# Design review: a nanobody against peroxiredoxin bcp1

The target is the thioredoxin domain of peroxiredoxin bcp1 from *Schizosaccharomyces pombe*.

Target sequence: IQVGDVIPDITLPDEDGTSIRLRDITANKGLVIFAYPKASTPGCTKQGCGFRDNYPKIQASDYEVLGLSFDTSKAQKAFKDKQNFPYHLLSDPKGELIKKLGAEKPGGGKLFRSHWIFEKGTG

Starting nanobody, numbered sequentially along the chain: QVQLVESGGGLVQAGGSLRLACIASGRGFSEYAVAWFRQAPGKEREFVAAINESGGDTYYGESVKGRFTISRDNAKNTVYLQMNRLKPEDTAVYFCAAAVMFPILDEPILLYKFWGQGTQVTVSS

Computed backbone of the complex, before any changes:
Amino acid sequence: IQVGDVIPDITLPDEDGTSIRLRDITANKGLVIFAYPKASTPGCTKQGCGFRDNYPKIQASDYEVLGLSFDTSKAQKAFKDKQNFPYHLLSDPKGELIKKLGAEKPGGGKLFRSHWIFEKGTG
Amino acid sequence: QVQLVESGGGLVQAGGSLRLACIASGRGFSEYAVAWFRQAPGKEREFVAAINESGGDTYYGESVKGRFTISRDNAKNTVYLQMNRLKPEDTAVYFCAAAVMFPILDEPILLYKFWGQGTQVTVSS
């Protein structure tokens, strides 16, 4: 019986260009990744604000949140700043993590699943 | 703090029914949402159903909607999964988990705290 999925060992830049290694986070906390096809669109904004509004509850459960999209770090920074998100947004222009999560719909540029949850210590 | 044990699994013919129970020991079970997942050999773990702390909100995976019903009895520290019109494709190990849950865009976000060990359900043709 397998409990929890192991997160890929991937490092991506956040909105400031800072490298974030996913397994460094899951070594200490659970992790919610939510993915969106394009920053600053209405659907992505509602999704991100939902995580923002619930962020204290997420932190109290010893989880962290990361956003994920094809956008550049600059676009992610603008999105984070406009919406006042308290968590980081990862830039994945080549879809390295997006593809491994199985998030990309046929035809590209759209995401099929909206979030993934990884438990502490399991990746 | 909370320990979960699944029961009610077994072998059933296609078209039949089973009722799984997720039985908790320890304190505070009524303060957690509960979700059921399943995993068939060689497949990814699949969300089946979830129920909030009070039982007022329920969520179902698309492949089981209309056939499975999740319910809870907090007096007995138990969450049930009633599985009707079972298909061979429903064959899997079924797990329950206690979680903190909140919806975003009508999808439940589940932050899992405690897991059961699983119960086998086998649906024969």

All structures here are computed, and every effect on binding is a prediction rather than a measurement.

## Variant 1: p.Ile104Phe/p.Leu111Ile

Both swaps lie in the binder's CDR3 loop, where Ile104 contacts target Gln47, Gly50 and Phe51, and Leu111 rests against target Ile58 and Tyr63. Predicted affinity is far lower than for the starting design, which remains the baseline. The model finds no reliable placement. The ring may be too bulky at 104, or the branching awkward at 111; the pair cannot separate these effects.

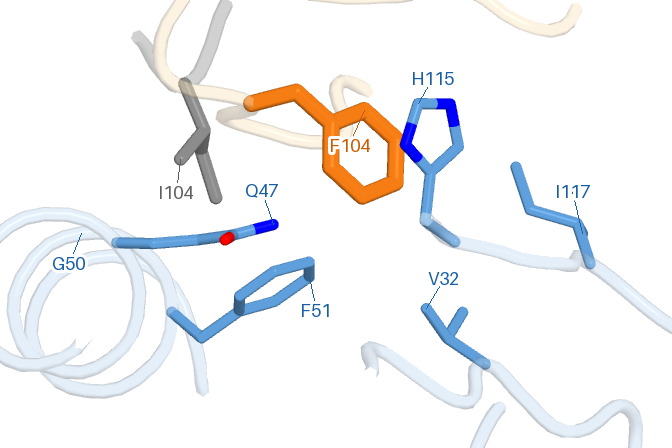
The p.Ile104Phe swap near target Gln47, Gly50 and Phe51, with the old side chain gray, the new one orange and target residues blue. Dashes in these pictures mark polar contacts in a single prediction; the text follows the consensus of the predictions, so the two can differ.

## Variant 2: p.Val100Pro

Val100 in CDR3 leans on target Lys57, a helix residue. This variant ranks far lower than the baseline, with no dependable bound structure. Proline restricts the backbone, perhaps in a way this particular loop sequence cannot accommodate.

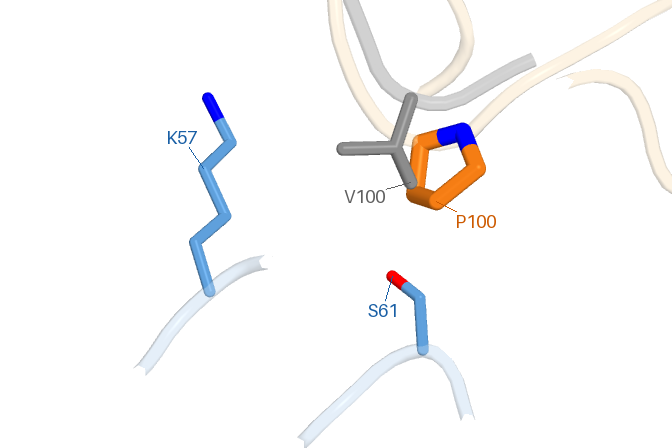
The p.Val100Pro swap, overlaid on the baseline pose, with target Lys57 and Ser61.

## Variant 3: p.Leu110Tyr

Leu110 in CDR3 only grazes target Ile117. With tyrosine, the nanobody is expected to be a much weaker binder, and its position becomes uncertain. So light a contact does not explain the loss; leucine may help shape the loop.

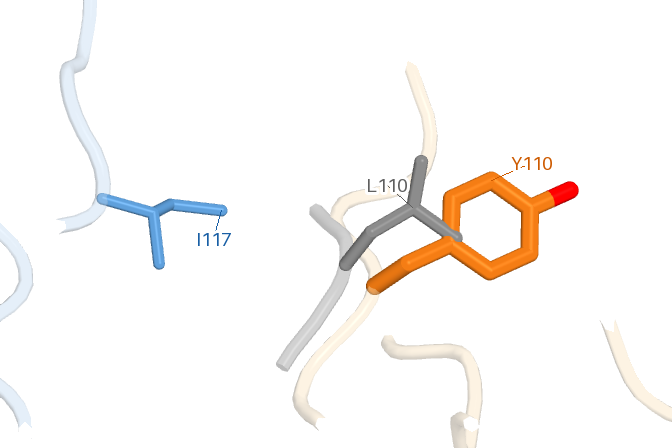
The p.Leu110Tyr swap beside target Ile117.

## Variant 4: p.Phe102Lys

The ring of CDR3 residue Phe102 lies along target helix residues Asn54, Lys57 and Ile58. By the model, the lysine variant is far less likely to bind. No convincing complex emerges, plausibly because the swap removes a broad nonpolar face and brings positive charge near target Lys57.

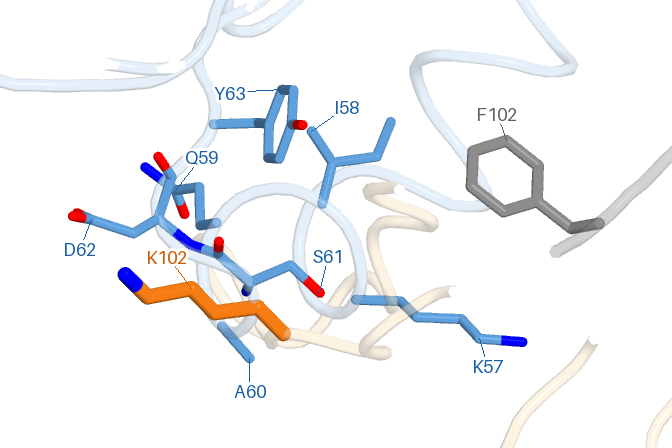
The p.Phe102Lys swap, overlaid on the baseline pose, with target Lys57, Ile58 and Ser61.

## Variant 5: p.Leu110Arg

A long, positively charged side chain replaces binder Leu110, which brushes target Ile117. Predicted affinity is much lower. The new contacts cannot be read reliably, but arginine may disturb a loop conformation that leucine supports.

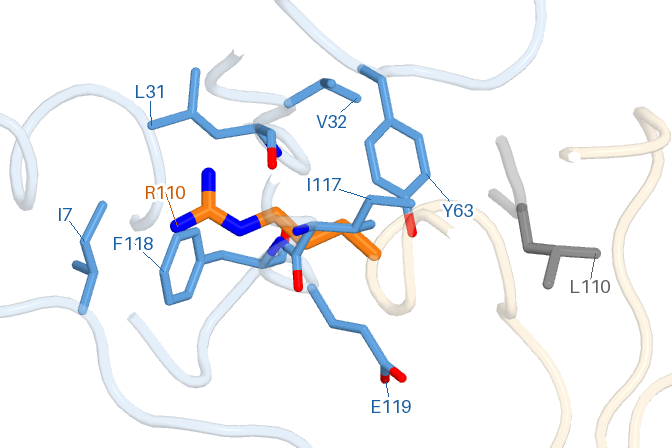
The p.Leu110Arg swap, overlaid on the baseline pose, with target Val32, Tyr63, Ile117 and Glu119.

## Variant 6: p.Tyr112Phe

Tyr112 in CDR3 makes a backbone hydrogen bond to target Tyr63 and contacts target Ile117. The swap removes only its hydroxyl. The variant ranks lower, and its docking is uncertain. Phenylalanine could in principle keep both interactions, so the contacts leave the loss unexplained.

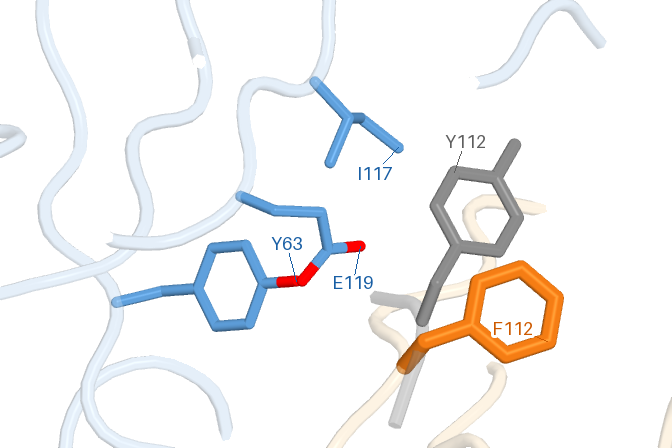
The p.Tyr112Phe swap with target Tyr63, Ile117 and Glu119.

## Variant 7: p.Leu105Ile/p.Leu110Glu

In CDR3, Leu105 touches target Gln47, while Leu110 just reaches target Ile117. A much weaker binder is expected from this pair, and the model cannot place it with confidence. Either the altered branching at 105 or the negative charge at 110 could be responsible.

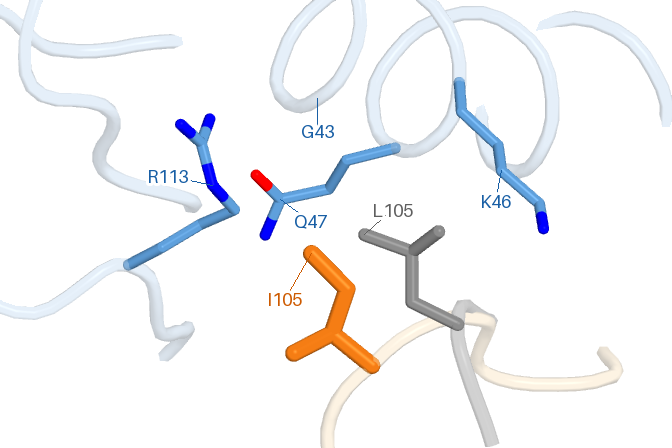
The p.Leu105Ile swap with target Gly43, Lys46, Gln47 and Arg113.

## Variant 8: p.Leu111Phe

Binder Leu111 sits against target Ile58 and Tyr63, a largely hydrophobic patch. The phenylalanine variant ranks far below the baseline and lacks a trustworthy bound structure. Since both side chains are nonpolar, size or shape is the likelier problem.

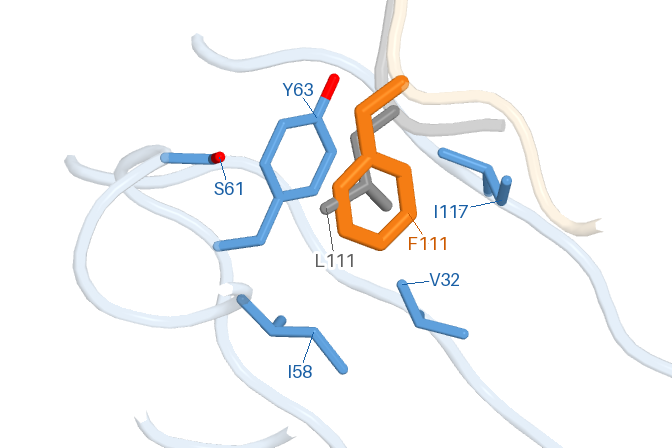
The p.Leu111Phe swap among target Val32, Ile58, Tyr63 and Ile117.

## Variant 9: p.Leu110Arg/p.Leu111Ala

Binder Leu110 skims target Ile117, and neighboring Leu111 meets target Ile58 and Tyr63. The model makes binding far less likely and gives no reliable contacts. Arginine alone is enough for a large loss in variant 5, so any added cost of shortening Leu111 is unknown.

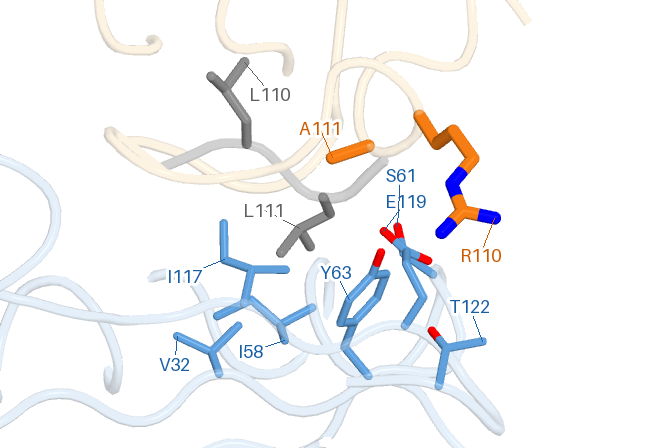
The p.Leu110Arg/p.Leu111Ala swaps with target Ile58, Tyr63, Ile117 and Glu119.

## Variant 10: p.Ile109Thr

Ile109 in CDR3 contacts target Phe51 and His115. Predicted affinity is lower with threonine, and the binding geometry is unresolved. Threonine keeps the beta branch but is smaller and more polar, which probably suits these ring-bearing residues less well.

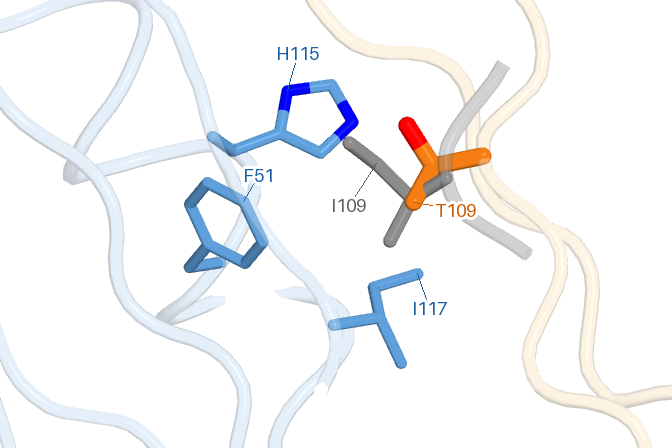
The p.Ile109Thr swap with target Phe51, His115 and Ile117.

## Variant 11: p.Val100Asp

An acidic side chain replaces binder Val100 next to target Lys57. The variant ranks far lower. Although a salt bridge is conceivable, no credible complex supports one; the cost of stripping water from aspartate may outweigh any attraction.

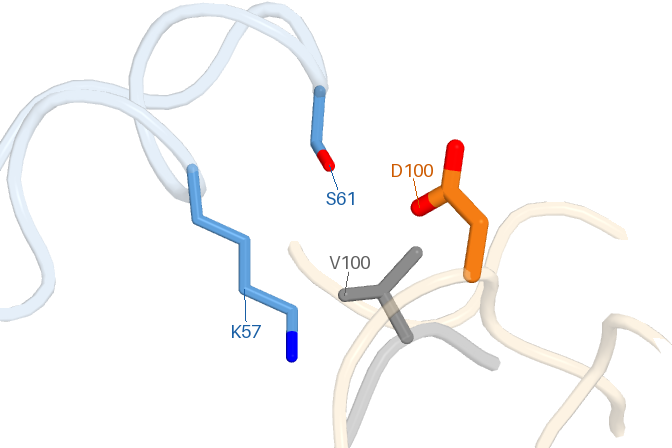
The p.Val100Asp swap, overlaid on the baseline pose, with target Lys57 and Ser61.

## Variant 12: p.Leu111Lys

Lysine takes the place of binder Leu111 against target Ile58 and Tyr63. This nanobody is expected to be a far weaker binder, with no settled position on the target. Burying a charge on that nonpolar patch is probably costly. Together with variant 8, this suggests that both leucine's shape and its hydrophobicity matter.

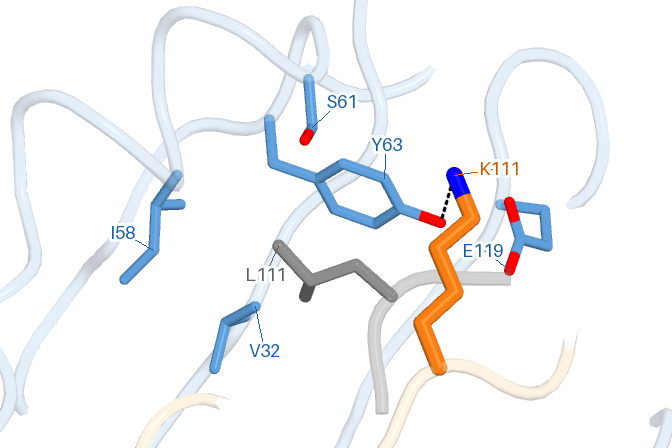
The p.Leu111Lys swap with target Val32, Ile58, Ser61 and Tyr63.

## Variant 13: p.Tyr112Ile

Binder Tyr112, with its backbone hydrogen bond to target Tyr63 and its contact with target Ile117, becomes a smaller aliphatic residue. Predicted affinity is higher, and this variant becomes the baseline.

Ile112 keeps the backbone bond and touches target Glu119 instead of Ile117. Binder Lys113 also gains a hydrogen bond to the backbone of target Ser61. Beta-branched residues favor an extended backbone, so isoleucine may present this segment better than either tyrosine or phenylalanine.

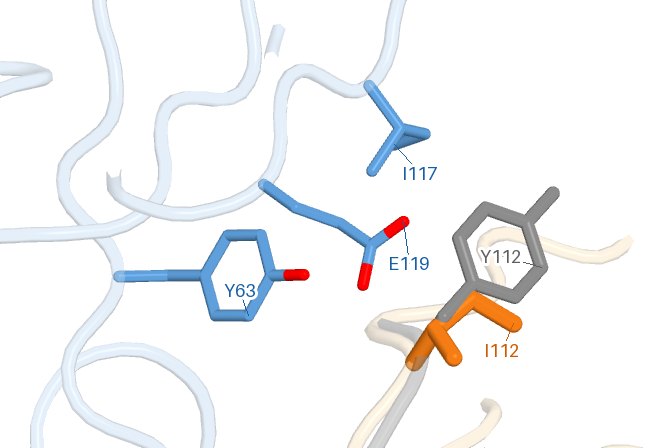
The p.Tyr112Ile swap with target Tyr63, Ile117 and Glu119.

## Variant 14: p.Leu110Phe

Binder Leu110, in marginal contact with target Ile117, becomes aromatic. The variant ranks lower than the new baseline and is dropped.

Phe110 still only grazes Ile117. Elsewhere, binder Met101 gains a backbone hydrogen bond to target Lys57, and binder Phe102 and Leu111 reach target Phe51 and Ile117, respectively. Binder Ile109, however, loses target Phe51. Position 110 thus seems to influence how its neighbors sit, and added contacts need not mean a better fit.

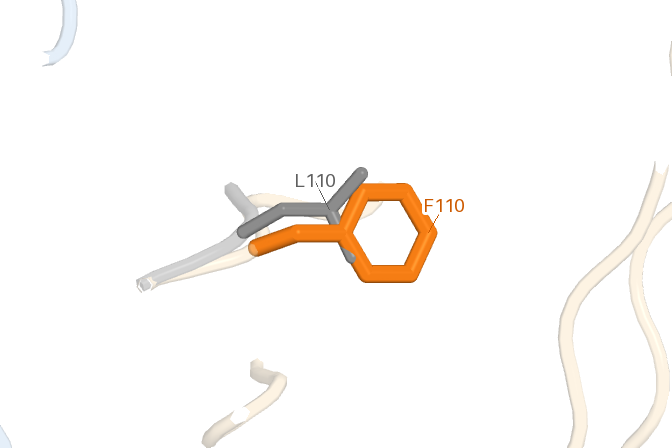
The p.Leu110Phe swap, with no target residue near enough to be drawn.

## Variant 15: p.Val100Pro

Proline again replaces binder Val100 beside target Lys57, now in a baseline carrying Ile112. The result is expected to be a stronger binder, and the swap is carried forward.

Pro100 makes only glancing contact with target Lys57 and Ser61. Binder Met101 gains a backbone hydrogen bond to target Lys57, and framework Trp115 reaches target Val3. Binder Ile112 loses target Glu119, and binder Lys113 loses its bond to target Ser61. Proline may hold this loop in a useful shape. Variant 2 differs only in having Tyr112, so the effect of proline depends on that background.

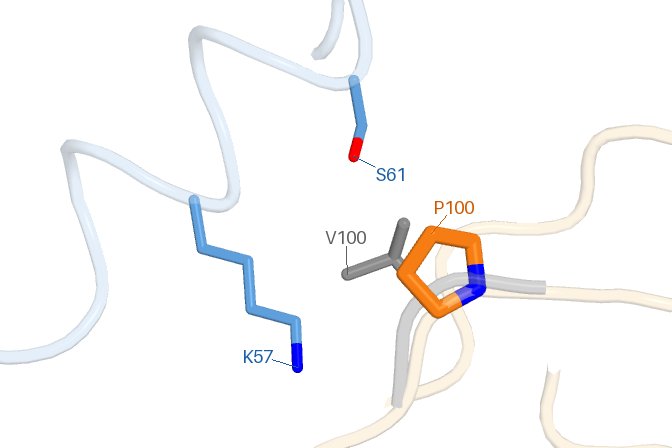
The p.Val100Pro swap with target Lys57 and Ser61.

## Variant 16: p.Ile104Leu

Binder Ile104 covers target helix residues Gln47, Gly50 and Phe51. Predicted affinity is essentially unchanged with leucine, so the baseline keeps isoleucine. Leu104 meets the same residues, while binder Phe102 gains target Phe51 and binder Glu107 loses target His115. These shifts may roughly cancel.

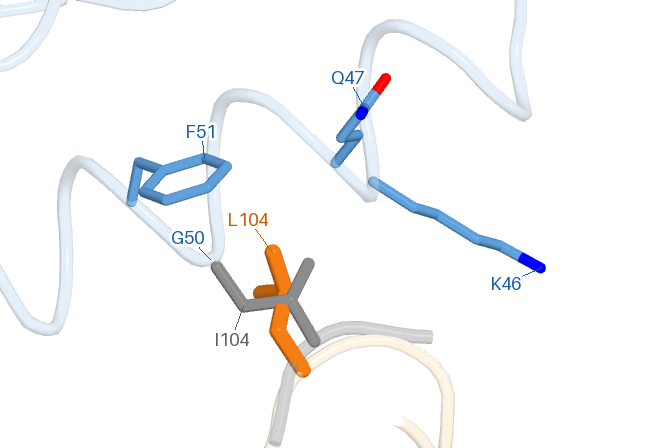
The p.Ile104Leu swap with target Lys46, Gln47, Gly50 and Phe51.

## Variant 17: p.Gly56Arg/p.Ile104Val

Gly56 in CDR2 has no consistent contact with the target, while binder Ile104 lies against target Gln47, Gly50 and Phe51. The pair ranks higher, and both swaps enter the baseline.

Arg56 also finds no lasting partner, and Val104 keeps the same helix contacts. Binder Phe102 gains target Phe51, while framework Trp115 loses target Val3. The shorter valine may let the loop settle closer to the helix, or arginine may act indirectly. Neither swap is tested alone, so neither can take the credit.

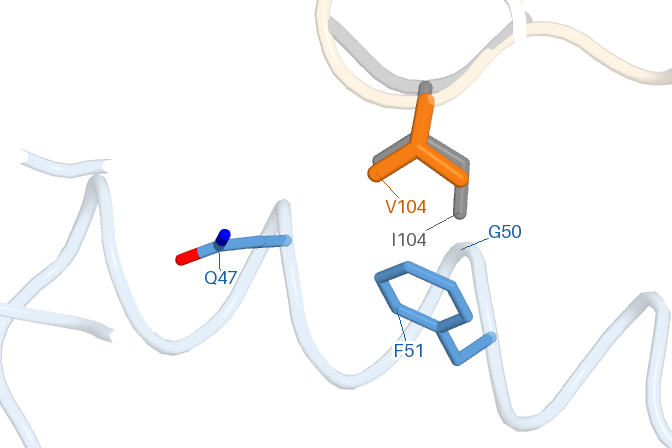
The p.Ile104Val swap with target Gln47, Gly50 and Phe51.

## Variant 18: p.Val104Leu/p.Pro108Ile

In CDR3, Val104 contacts target Gln47, Gly50 and Phe51, and Pro108 rests on target Ile1. By the model, this variant is far less likely to bind, and the baseline stands.

Leu104 retains the helix contacts, but Ile108 leaves Ile1 and merely brushes target His115. Framework Phe37 and Phe47 lose target Val3 and Ile1, respectively. Binder Ile112 trades target Val3 for Glu119, and binder Glu44 picks up target Gln2. Leucine is tolerated in variant 16, which makes the lost proline the likelier cause, although it is not isolated and the background differs.

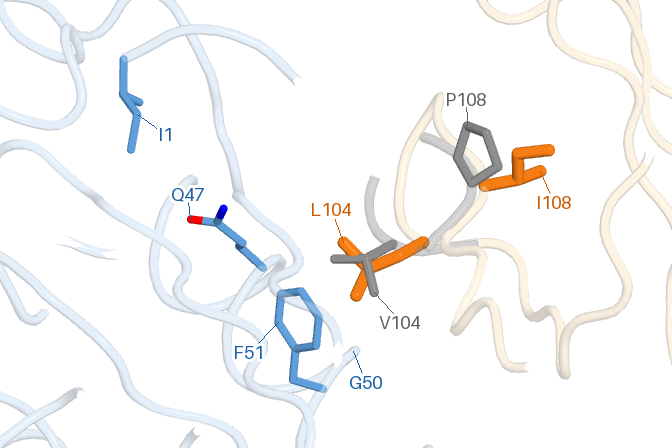
The p.Val104Leu/p.Pro108Ile swaps with target Ile1, Gln47, Gly50 and Phe51.

## What this target wants from a binder

The best design is variant 17, carrying p.Gly56Arg/p.Val100Pro/p.Ile104Val/p.Tyr112Ile. It ranks far higher than the start, and its interface is modeled with confidence.

Final sequence: QVQLVESGGGLVQAGGSLRLACIASGRGFSEYAVAWFRQAPGKEREFVAAINESGRDTYYGESVKGRFTISRDNAKNTVYLQMNRLKPEDTAVYFCAAAPMFPVLDEPILLIKFWGQGTQVTVSS

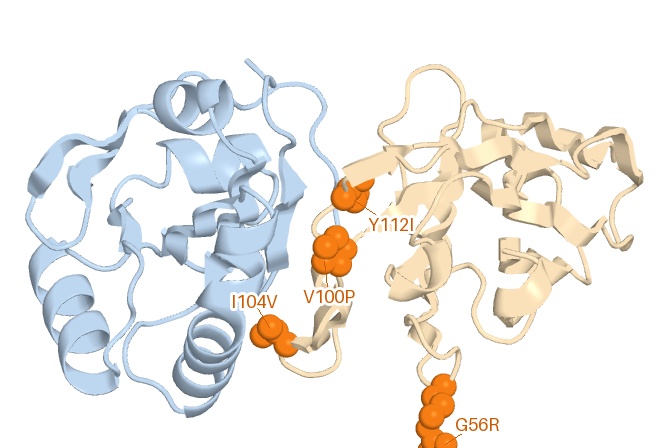
The final complex, with the target pale blue, the binder pale orange and side chains that differ from the start as orange spheres.

The predictions favor a largely hydrophobic CDR3 spread across the target's helix and nearby strands. Binder Phe102 supplies an aromatic face to target Phe51, Asn54 and Ile58. Position 104 suits a modest aliphatic side chain over target Gln47, Gly50 and Phe51, while binder Leu105 meets target Lys46, Gln47 and Arg113. Isoleucine is favored at 109, against target Phe51 and His115, and leucine at 111, against target Ile58, Ser61 and Tyr63.

Backbone hydrogen bonds join binder Met101 to target Lys57 and binder Ile112 to target Tyr63, and framework Trp115 hydrogen-bonds to target Glu119. The model prefers isoleucine to the aromatics tried at 112, and favors Pro100 only once Ile112 is present. At the start of the target chain, Ile1 is covered by binder Phe47, Pro108 and Leu110, and Val3 by binder Phe37 and Ile112.

The predictions argue against aspartate at 100, lysine at 102 or 111, threonine at 109 and phenylalanine at 111. They also favor keeping Leu110, where every replacement tried ranks lower, and, more tentatively, Pro108. Most of these losses come from the starting background, and position 100 shows that a preference can reverse when another part of the loop changes.